# Substitutions in an antibody Fv directed at SarZ

The starting design was an antibody Fv of 226 residues, modelled against SarZ, a helix-turn-helix transcriptional regulator from Eubacteriales.

Target sequence: MDYKELAEEYLMIRAQLLKVPASQQVTKLVKGELFVLNYLATHEKAVYPKDLSKEMVVSTARIAVILNQMEDKKWITRTADTEDNRQILVALTEEGHRVIEQQREKIIHAVVQMFEKLGPEDAAEFIRIQRKIVENR

Starting design: VH: QVQLVQSGAEVKKPGASVKVSCKASGYIFTLYRIHWVRQAPGQGLEWMGYIDPETGETKYNEKFKGKATMTSDTSASTAYMELSSLRSDDTAVYYCARPEFFSRALAYWGQGTTVTVSS VL: DIVMTQSPSTLSASVGDRVTITCKASQSVIRNLAWYQQKPGKAPKLLISDASTLQSGVPSRFSGSGSGTEFTLTISSLQPDDFATYFCQQNIPGPYTFGQGTKLEIK

A model of the two together, with the target as the first chain:
Amino acid sequence: MDYKELAEEYLMIRAQLLKVPASQQVTKLVKGELFVLNYLATHEKAVYPKDLSKEMVVSTARIAVILNQMEDKKWITRTADTEDNRQILVALTEEGHRVIEQQREKIIHAVVQMFEKLGPEDAAEFIRIQRKIVENR
Amino acid sequence: QVQLVQSGAEVKKPGASVKVSCKASGYIFTLYRIHWVRQAPGQGLEWMGYIDPETGETKYNEKFKGKATMTSDTSASTAYMELSSLRSDDTAVYYCARPEFFSRALAYWGQGTTVTVSS
Amino acid sequence: DIVMTQSPSTLSASVGDRVTITCKASQSVIRNLAWYQQKPGKAPKLLISDASTLQSGVPSRFSGSGSGTEFTLTISSLQPDDFATYFCQQNIPGPYTFGQGTKLEIK
């Protein structure tokens, strides 16, 4: 088995994965507004714009744009931190909670459909391999 | 399938310590925090804190600071909670738990470890 | 700490009844509210997250509603398997707190 040939095939396949509905839905969770919504829904500490800049590996200017858009949609609030009044706390609103709940269902549904087309054995193997990649980083 | 399996029941004398283990399987251990919750006999549930296995970071309920120490061993996919200077009012069932995928709600629970402190 | 107060503390009901358990927070938790069921000798089981999102595998007769400071868990038609103790829990970042529990007993 030649790892270079496998790598070349993998790169060609990645280009086609952009067209797979499940891949498109999952991509929403790793960047942009849905990343922020999900991070706010699951993070255990107060969230500041710098935390998002760090987690998303983007500039603070990029984060400011994203947060402005989300605040305009009333998905988040930004308020002064009572413990450090130079810091701005970012939090989900009720509408933000509803949006992430709806998007969670859409994303899970798309991934479930993909796994159903693969069948149970291939879906389980896919997860096993993905887990192995993460564990070996 | 996600599973949290805790160590067995312990009987201790006042002043001793105990270390409860919580072995995780069925998911990538470092992706989720492990929370600890106690339940005294006939009482409700109390959140004790969590450990983040990725970073080792902990957060404690103020009530249990100095009493509980939470650690983890990523190579063993196991979280630990040690209780020190045990007193009779530390008698309880201690649970480990993991949040669900999209929220902070605790979806997966260990079976509980009964710790009994008596003279 | 955010104090969670459940009512009633004990509820007697018959199979087929519709029951409602309430949970009140000392300050707004928005929708950061979960409901758990616990049977004697067993670990708690998550029923509802985010005030109203039903956990996979939980029967549809369970529902949650509310936001801010007042929340309800409703069981539309009690089954024998539903006699247990129910806990609400807020999970705003910070110390999580549980309600004191509601014991649902067979009448």

HC and LC mark residues of the binder's heavy and light chains, numbered sequentially along each chain. All structures and effects on binding were computed by prediction, and none was measured.

At the start, HC R33, H35, Y50 and R104 gathered with LC P93 and Y96 around E44, in a loop of the target. LC I30, LC R31 and HC F102 lay along the target's helical stretch from E94 to I108, while HC I28 and E54 reached its C-terminal end. Each trial altered the baseline, meaning the best design up to that point.

## Trial 1. LC R31T and LC T53Q

The predicted consequence of LC R31T with LC T53Q was a large loss in complex formation. LC R31, in CDR-L1, had rested against target E94 and H97 and formed a salt bridge with E101, which LC T53 only grazed. The variant could not be placed reliably. Threonine lacks arginine's reach and charge, a plausible cause, although the two changes were not separated.

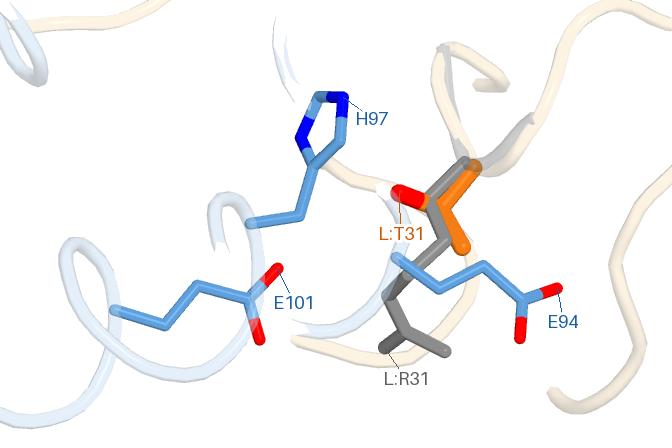
LC R31T overlaid on the baseline pose near target E94, H97 and E101, with the old side chain gray, the new one orange and target residues blue. Dashes in these pictures mark polar contacts in a single prediction; the text goes by what most predictions agree on, which may be fewer bonds.

## Trial 2. HC G26D and HC Y50E

Modelling HC G26D with HC Y50E suggested much poorer binding. HC G26 had scarcely met target R131, whereas HC Y50, in CDR-H2, had lain against target E44. No dependable pose emerged. A carboxylate in place of the aromatic ring may have repelled E44, but the loss of glycine's flexibility could also have contributed.

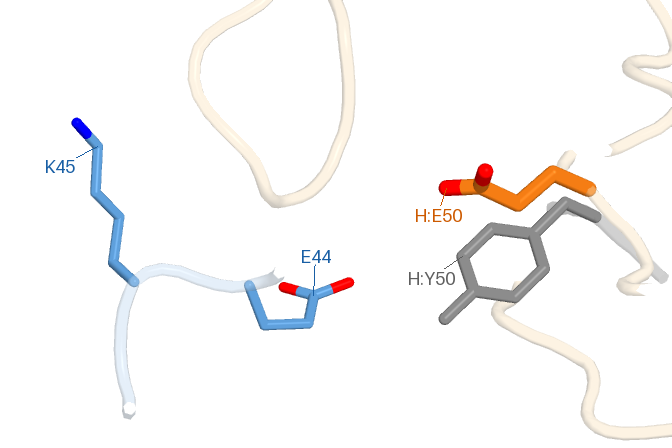
HC Y50E beside target E44 and K45.

## Trial 3. LC P93A

Carrying LC P93A, the binder was predicted to engage the target far less readily. This CDR-L3 proline had contacted target E44 and K45, and without it the binding geometry became uncertain. Proline restricts the backbone as well as offering a nonpolar surface, so alanine may have loosened the loop.

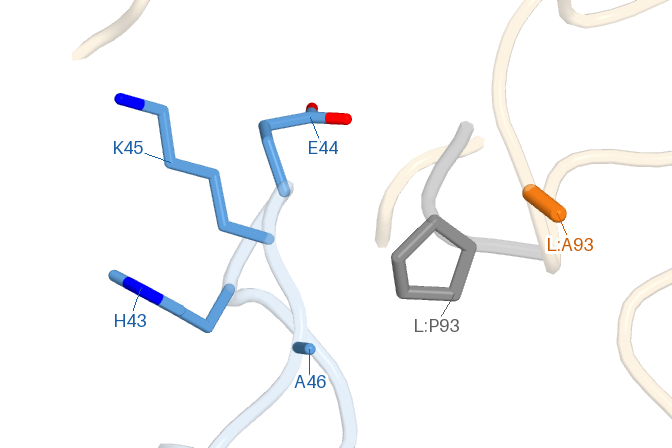
LC P93A overlaid on the baseline pose near target H43, E44, K45 and A46.

## Trial 4. LC G94S

The LC G94S variant was expected to bind far less avidly than the baseline. The glycine had only brushed target E44, and the variant had no reliable pose, so contacts did not explain the loss. Possibly CDR-L3 needed a backbone conformation that glycine adopts more easily than serine.

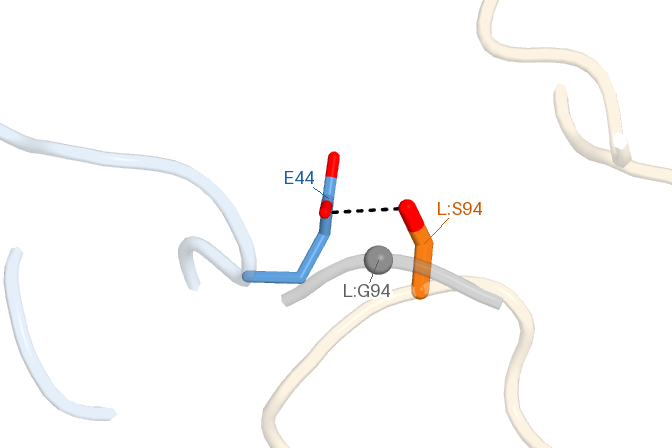
LC G94S beside target E44.

## Trial 5. HC R104L and LC R31H

Next to the baseline, the variant with HC R104L and LC R31H was predicted to bind far worse. HC R104, in CDR-H3, had hydrogen-bonded to the backbone of target L40, A41 and H43 while lying against T42 and E44. Leucine's side chain cannot make such bonds, and the mostly neutral histidine would be a poor substitute for LC R31 opposite target E101. The pose was unresolved, and either change could have been responsible.

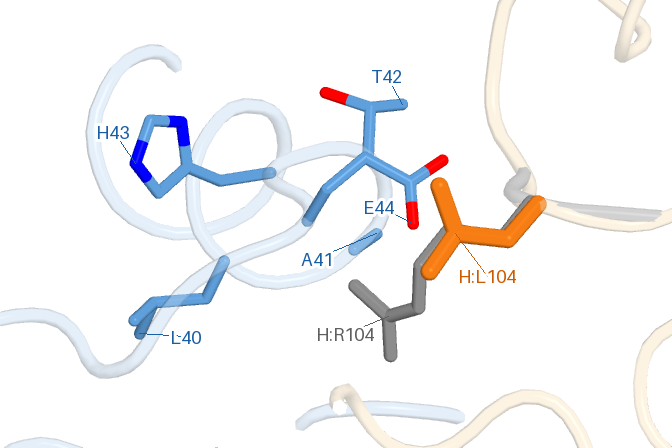
HC R104L overlaid on the baseline pose near target residues L40 to E44.

## Trial 6. LC R31E

With LC R31E, the modelled binder appeared to hold the target much less tightly. The change put a negative charge where arginine had met target E94, H97 and E101, and no trustworthy pose remained. Threonine, histidine and glutamate had all accompanied large losses, consistent with this acidic patch preferring a long cation, though only glutamate was tested alone.

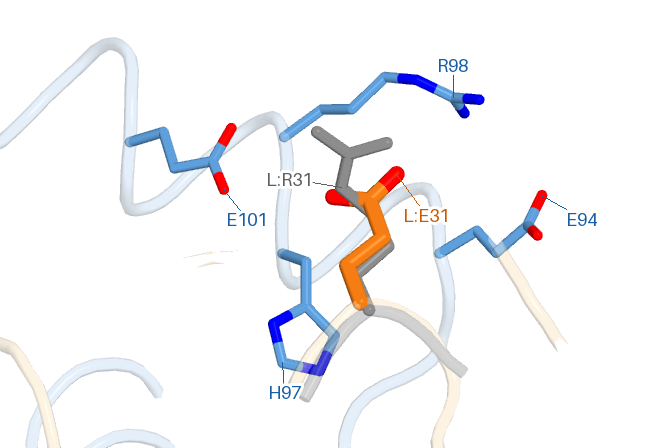
LC R31E overlaid on the baseline pose near target E94, H97, R98 and E101.

## Trial 7. LC I30V

For LC I30V, the computed effect on complex formation was a gain. Valine lay against target E94 just as isoleucine had, so the contacts offered no clear explanation. A branched side chain shorter by one carbon may simply have fitted more comfortably. This variant replaced the starting design as the baseline.

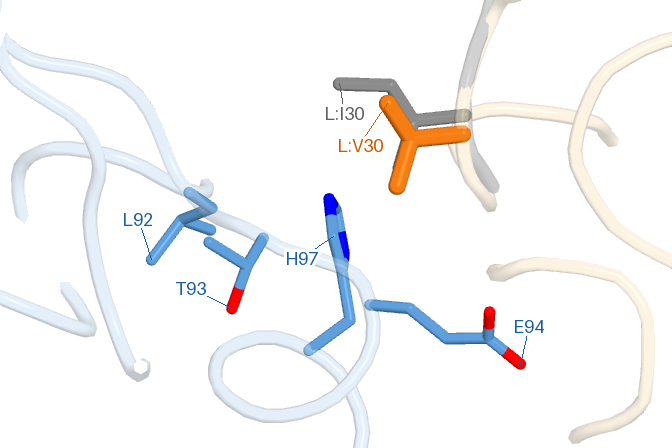
LC I30V beside target L92, T93, E94 and H97.

## Trial 8. HC I28D and LC P93Y

Predictions for HC I28D with LC P93Y pointed to much poorer binding. HC I28 had rested on target R131 and V134, and LC P93 on target E44 and K45; their replacements could not be located with confidence. One change put charge into a nonpolar contact, and the other exchanged a compact, constraining ring for a bulky aromatic group. Either might have been disruptive.

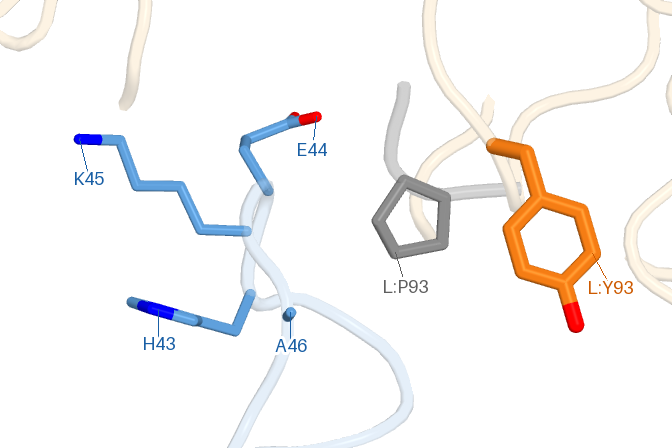
LC P93Y overlaid on the baseline pose near target H43, E44, K45 and A46.

## Trial 9. HC E100Q and HC R104L

Given HC E100Q and HC R104L, the binder was predicted to engage the target less readily. Neither residue at HC position 100 made steady contact. Leucine stayed against target T42 and E44 but gave up arginine's hydrogen bonds to the target backbone, a likely cost, although HC E100Q could have acted indirectly.

The surroundings also rearranged. Target E44 gained a hydrogen bond from HC Y50 and packing from LC Y96, but lost its bond to HC H35 and its packing with HC R33. LC P93 no longer rested on target K45.

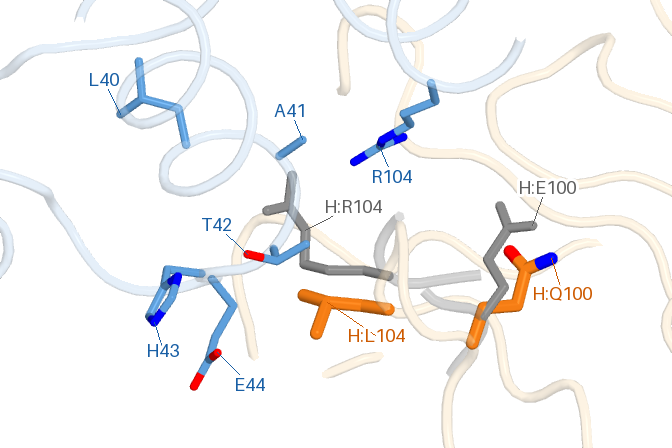
HC R104L and HC E100Q with target residues L40 to E44 and target R104.

## Trial 10. HC I28D

The HC I28D variant was expected to bind far less avidly than the baseline. Once the CDR-H1 isoleucine against target R131 and V134 was replaced, no reliable pose was found. Aspartate might seem a natural partner for R131, but nonpolar contact with the arginine's stem and the valine apparently mattered more. Because this change alone sufficed for a large loss, trial 8 revealed little about LC P93Y.

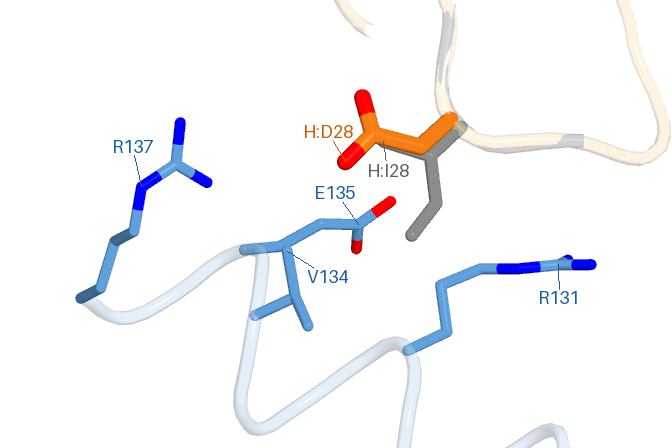
HC I28D overlaid on the baseline pose near target R131, V134, E135 and R137.

## Trial 11. LC Y96R

Compared with the baseline, the LC Y96R variant was predicted to bind better. The CDR-L3 tyrosine's hydrogen bond to target E44 became a salt bridge, probably compensating the charge of a glutamate surrounded by antibody loops. LC G94 gained a backbone-to-backbone hydrogen bond with E44, while LC P93 ceased to lie against that residue, and LC S67 settled against target E94. The change joined LC I30V in the baseline.

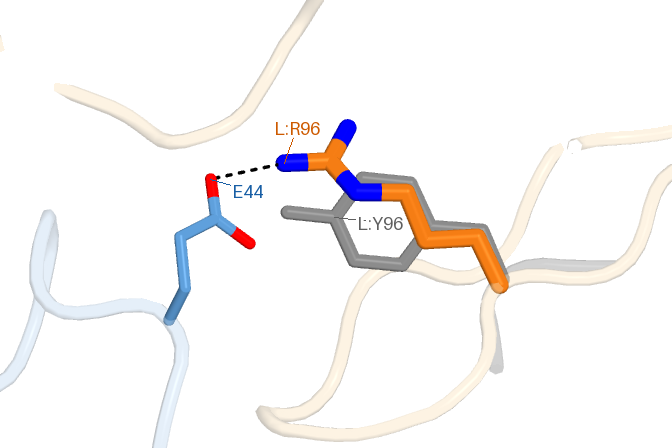
LC Y96R beside target E44.

## Trial 12. HC S103R

With HC S103R, the modelled binder appeared to hold the target less tightly. Serine had only skimmed target A41, T42 and R104. Arginine formed a salt bridge with target E101 but also approached the positive charge of target R104.

HC K59 gained contacts with target E44 and K45, and HC F101 replaced HC F102 against target I108. Meanwhile, E44 lost its hydrogen bond to HC H35 and its packing with HC R104. Repulsion and rearrangement presumably outweighed the new ion pair.

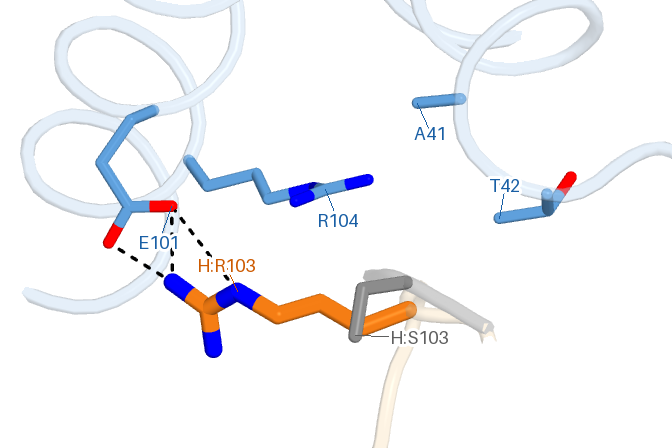
HC S103R beside target A41, T42, E101 and R104.

## Trial 13. HC R33P and HC P99R

The predicted consequence of HC R33P with HC P99R was a gain in complex formation. HC R33 had lain against target E44, which the new proline hardly reached. HC P99 had made no steady contact, whereas the new arginine rested on target T42, and HC E57 gained packing against target K45. Moving an arginine from CDR-H1 to CDR-H3 may have suited this part of the target, but neither change was isolated. Both entered the baseline.

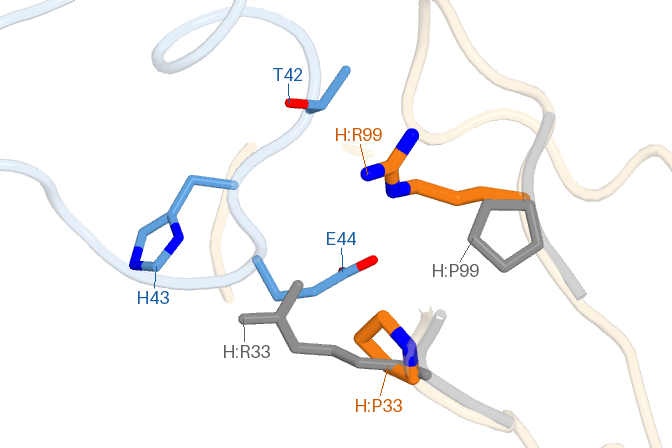
HC R33P and HC P99R beside target T42, H43 and E44.

## Trial 14. LC V30W

Modelling LC V30W suggested much poorer binding. In this baseline, valine contacted target T93 and E94, but tryptophan kept only T93. Packing was also lost between LC S67 and target E94, and between HC I28 and target E135. Together with the advantage of valine over isoleucine, this implied that the position had little room for bulk.

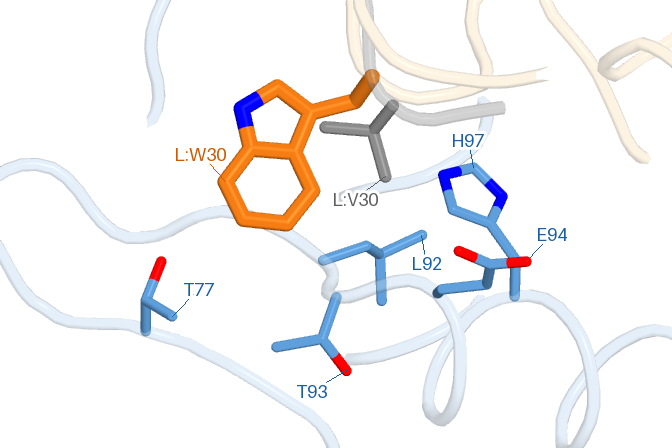
LC V30W beside target T77, L92, T93, E94 and H97.

## Trial 15. HC R99W

The HC R99W variant was expected to bind far less avidly than the baseline. Tryptophan lay against target E44 instead of T42, and the pose shifted. HC F101 and F102 moved onto T42, with F102 also reaching target A41 but losing its backbone hydrogen bond to target R104. The salt bridge from HC E57 to target K45 disappeared, as did the packing of HC I28 against target E135. The rigid indole probably could not fit where flexible arginine had.

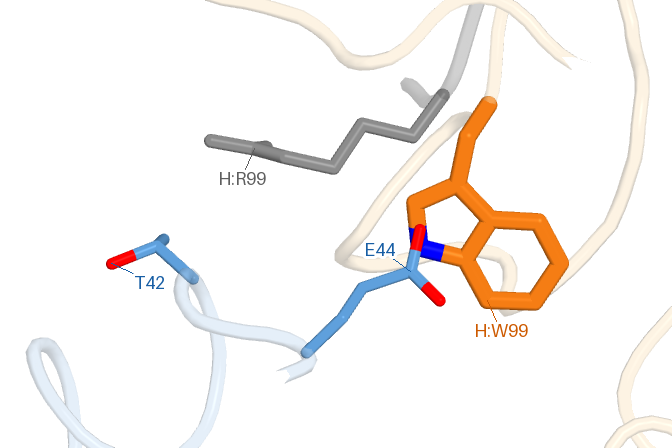
HC R99W beside target T42 and E44.

## The resulting design and the target's preferences

The best design was that of trial 13, carrying LC I30V, LC Y96R, HC R33P and HC P99R. It was predicted to bind far better than the start, and its interface was modelled with confidence.

Final design: VH: QVQLVQSGAEVKKPGASVKVSCKASGYIFTLYPIHWVRQAPGQGLEWMGYIDPETGETKYNEKFKGKATMTSDTSASTAYMELSSLRSDDTAVYYCARREFFSRALAYWGQGTTVTVSS VL: DIVMTQSPSTLSASVGDRVTITCKASQSVVRNLAWYQQKPGKAPKLLISDASTLQSGVPSRFSGSGSGTEFTLTISSLQPDDFATYFCQQNIPGPRTFGQGTKLEIK

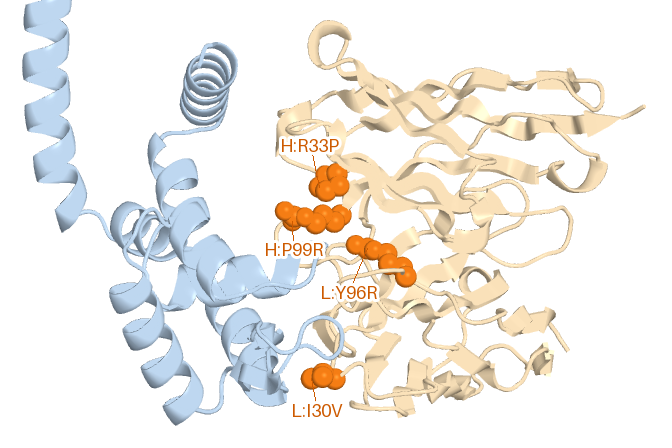
The final complex, with the target pale blue, the binder pale orange and side chains that differ from the start shown as orange spheres.

Around target E44, the predictions favored positive charge and hydrogen-bond donors. LC R96 supplied a salt bridge, HC H35 a hydrogen bond and HC R104 bonds to the neighboring backbone, while HC Y50 provided aromatic packing. HC R99, introduced with HC P33, covered target T42, and HC E57 paired with target K45. Proline and glycine were preferred at LC positions 93 and 94, probably for loop shape.

Along the stretch from target T93 to I108, they favored a small branched residue at LC position 30, arginine at LC position 31 and the aromatic HC F102 against target R104 and I108. In the final model, LC R31 kept its packing but not its salt bridge, and LC T53, D50 and S67 made polar contacts with target E101, R104 and E94, respectively. At the target's C-terminal end, nonpolar HC I28 covered R131, V134 and E135, and HC E54 paired with R137.

The predictions argued against acidic residues at HC position 28 and LC position 31, tryptophan at LC position 30 and HC position 99, and arginine at HC position 103, where reaching a complementary charge also meant approaching a like one.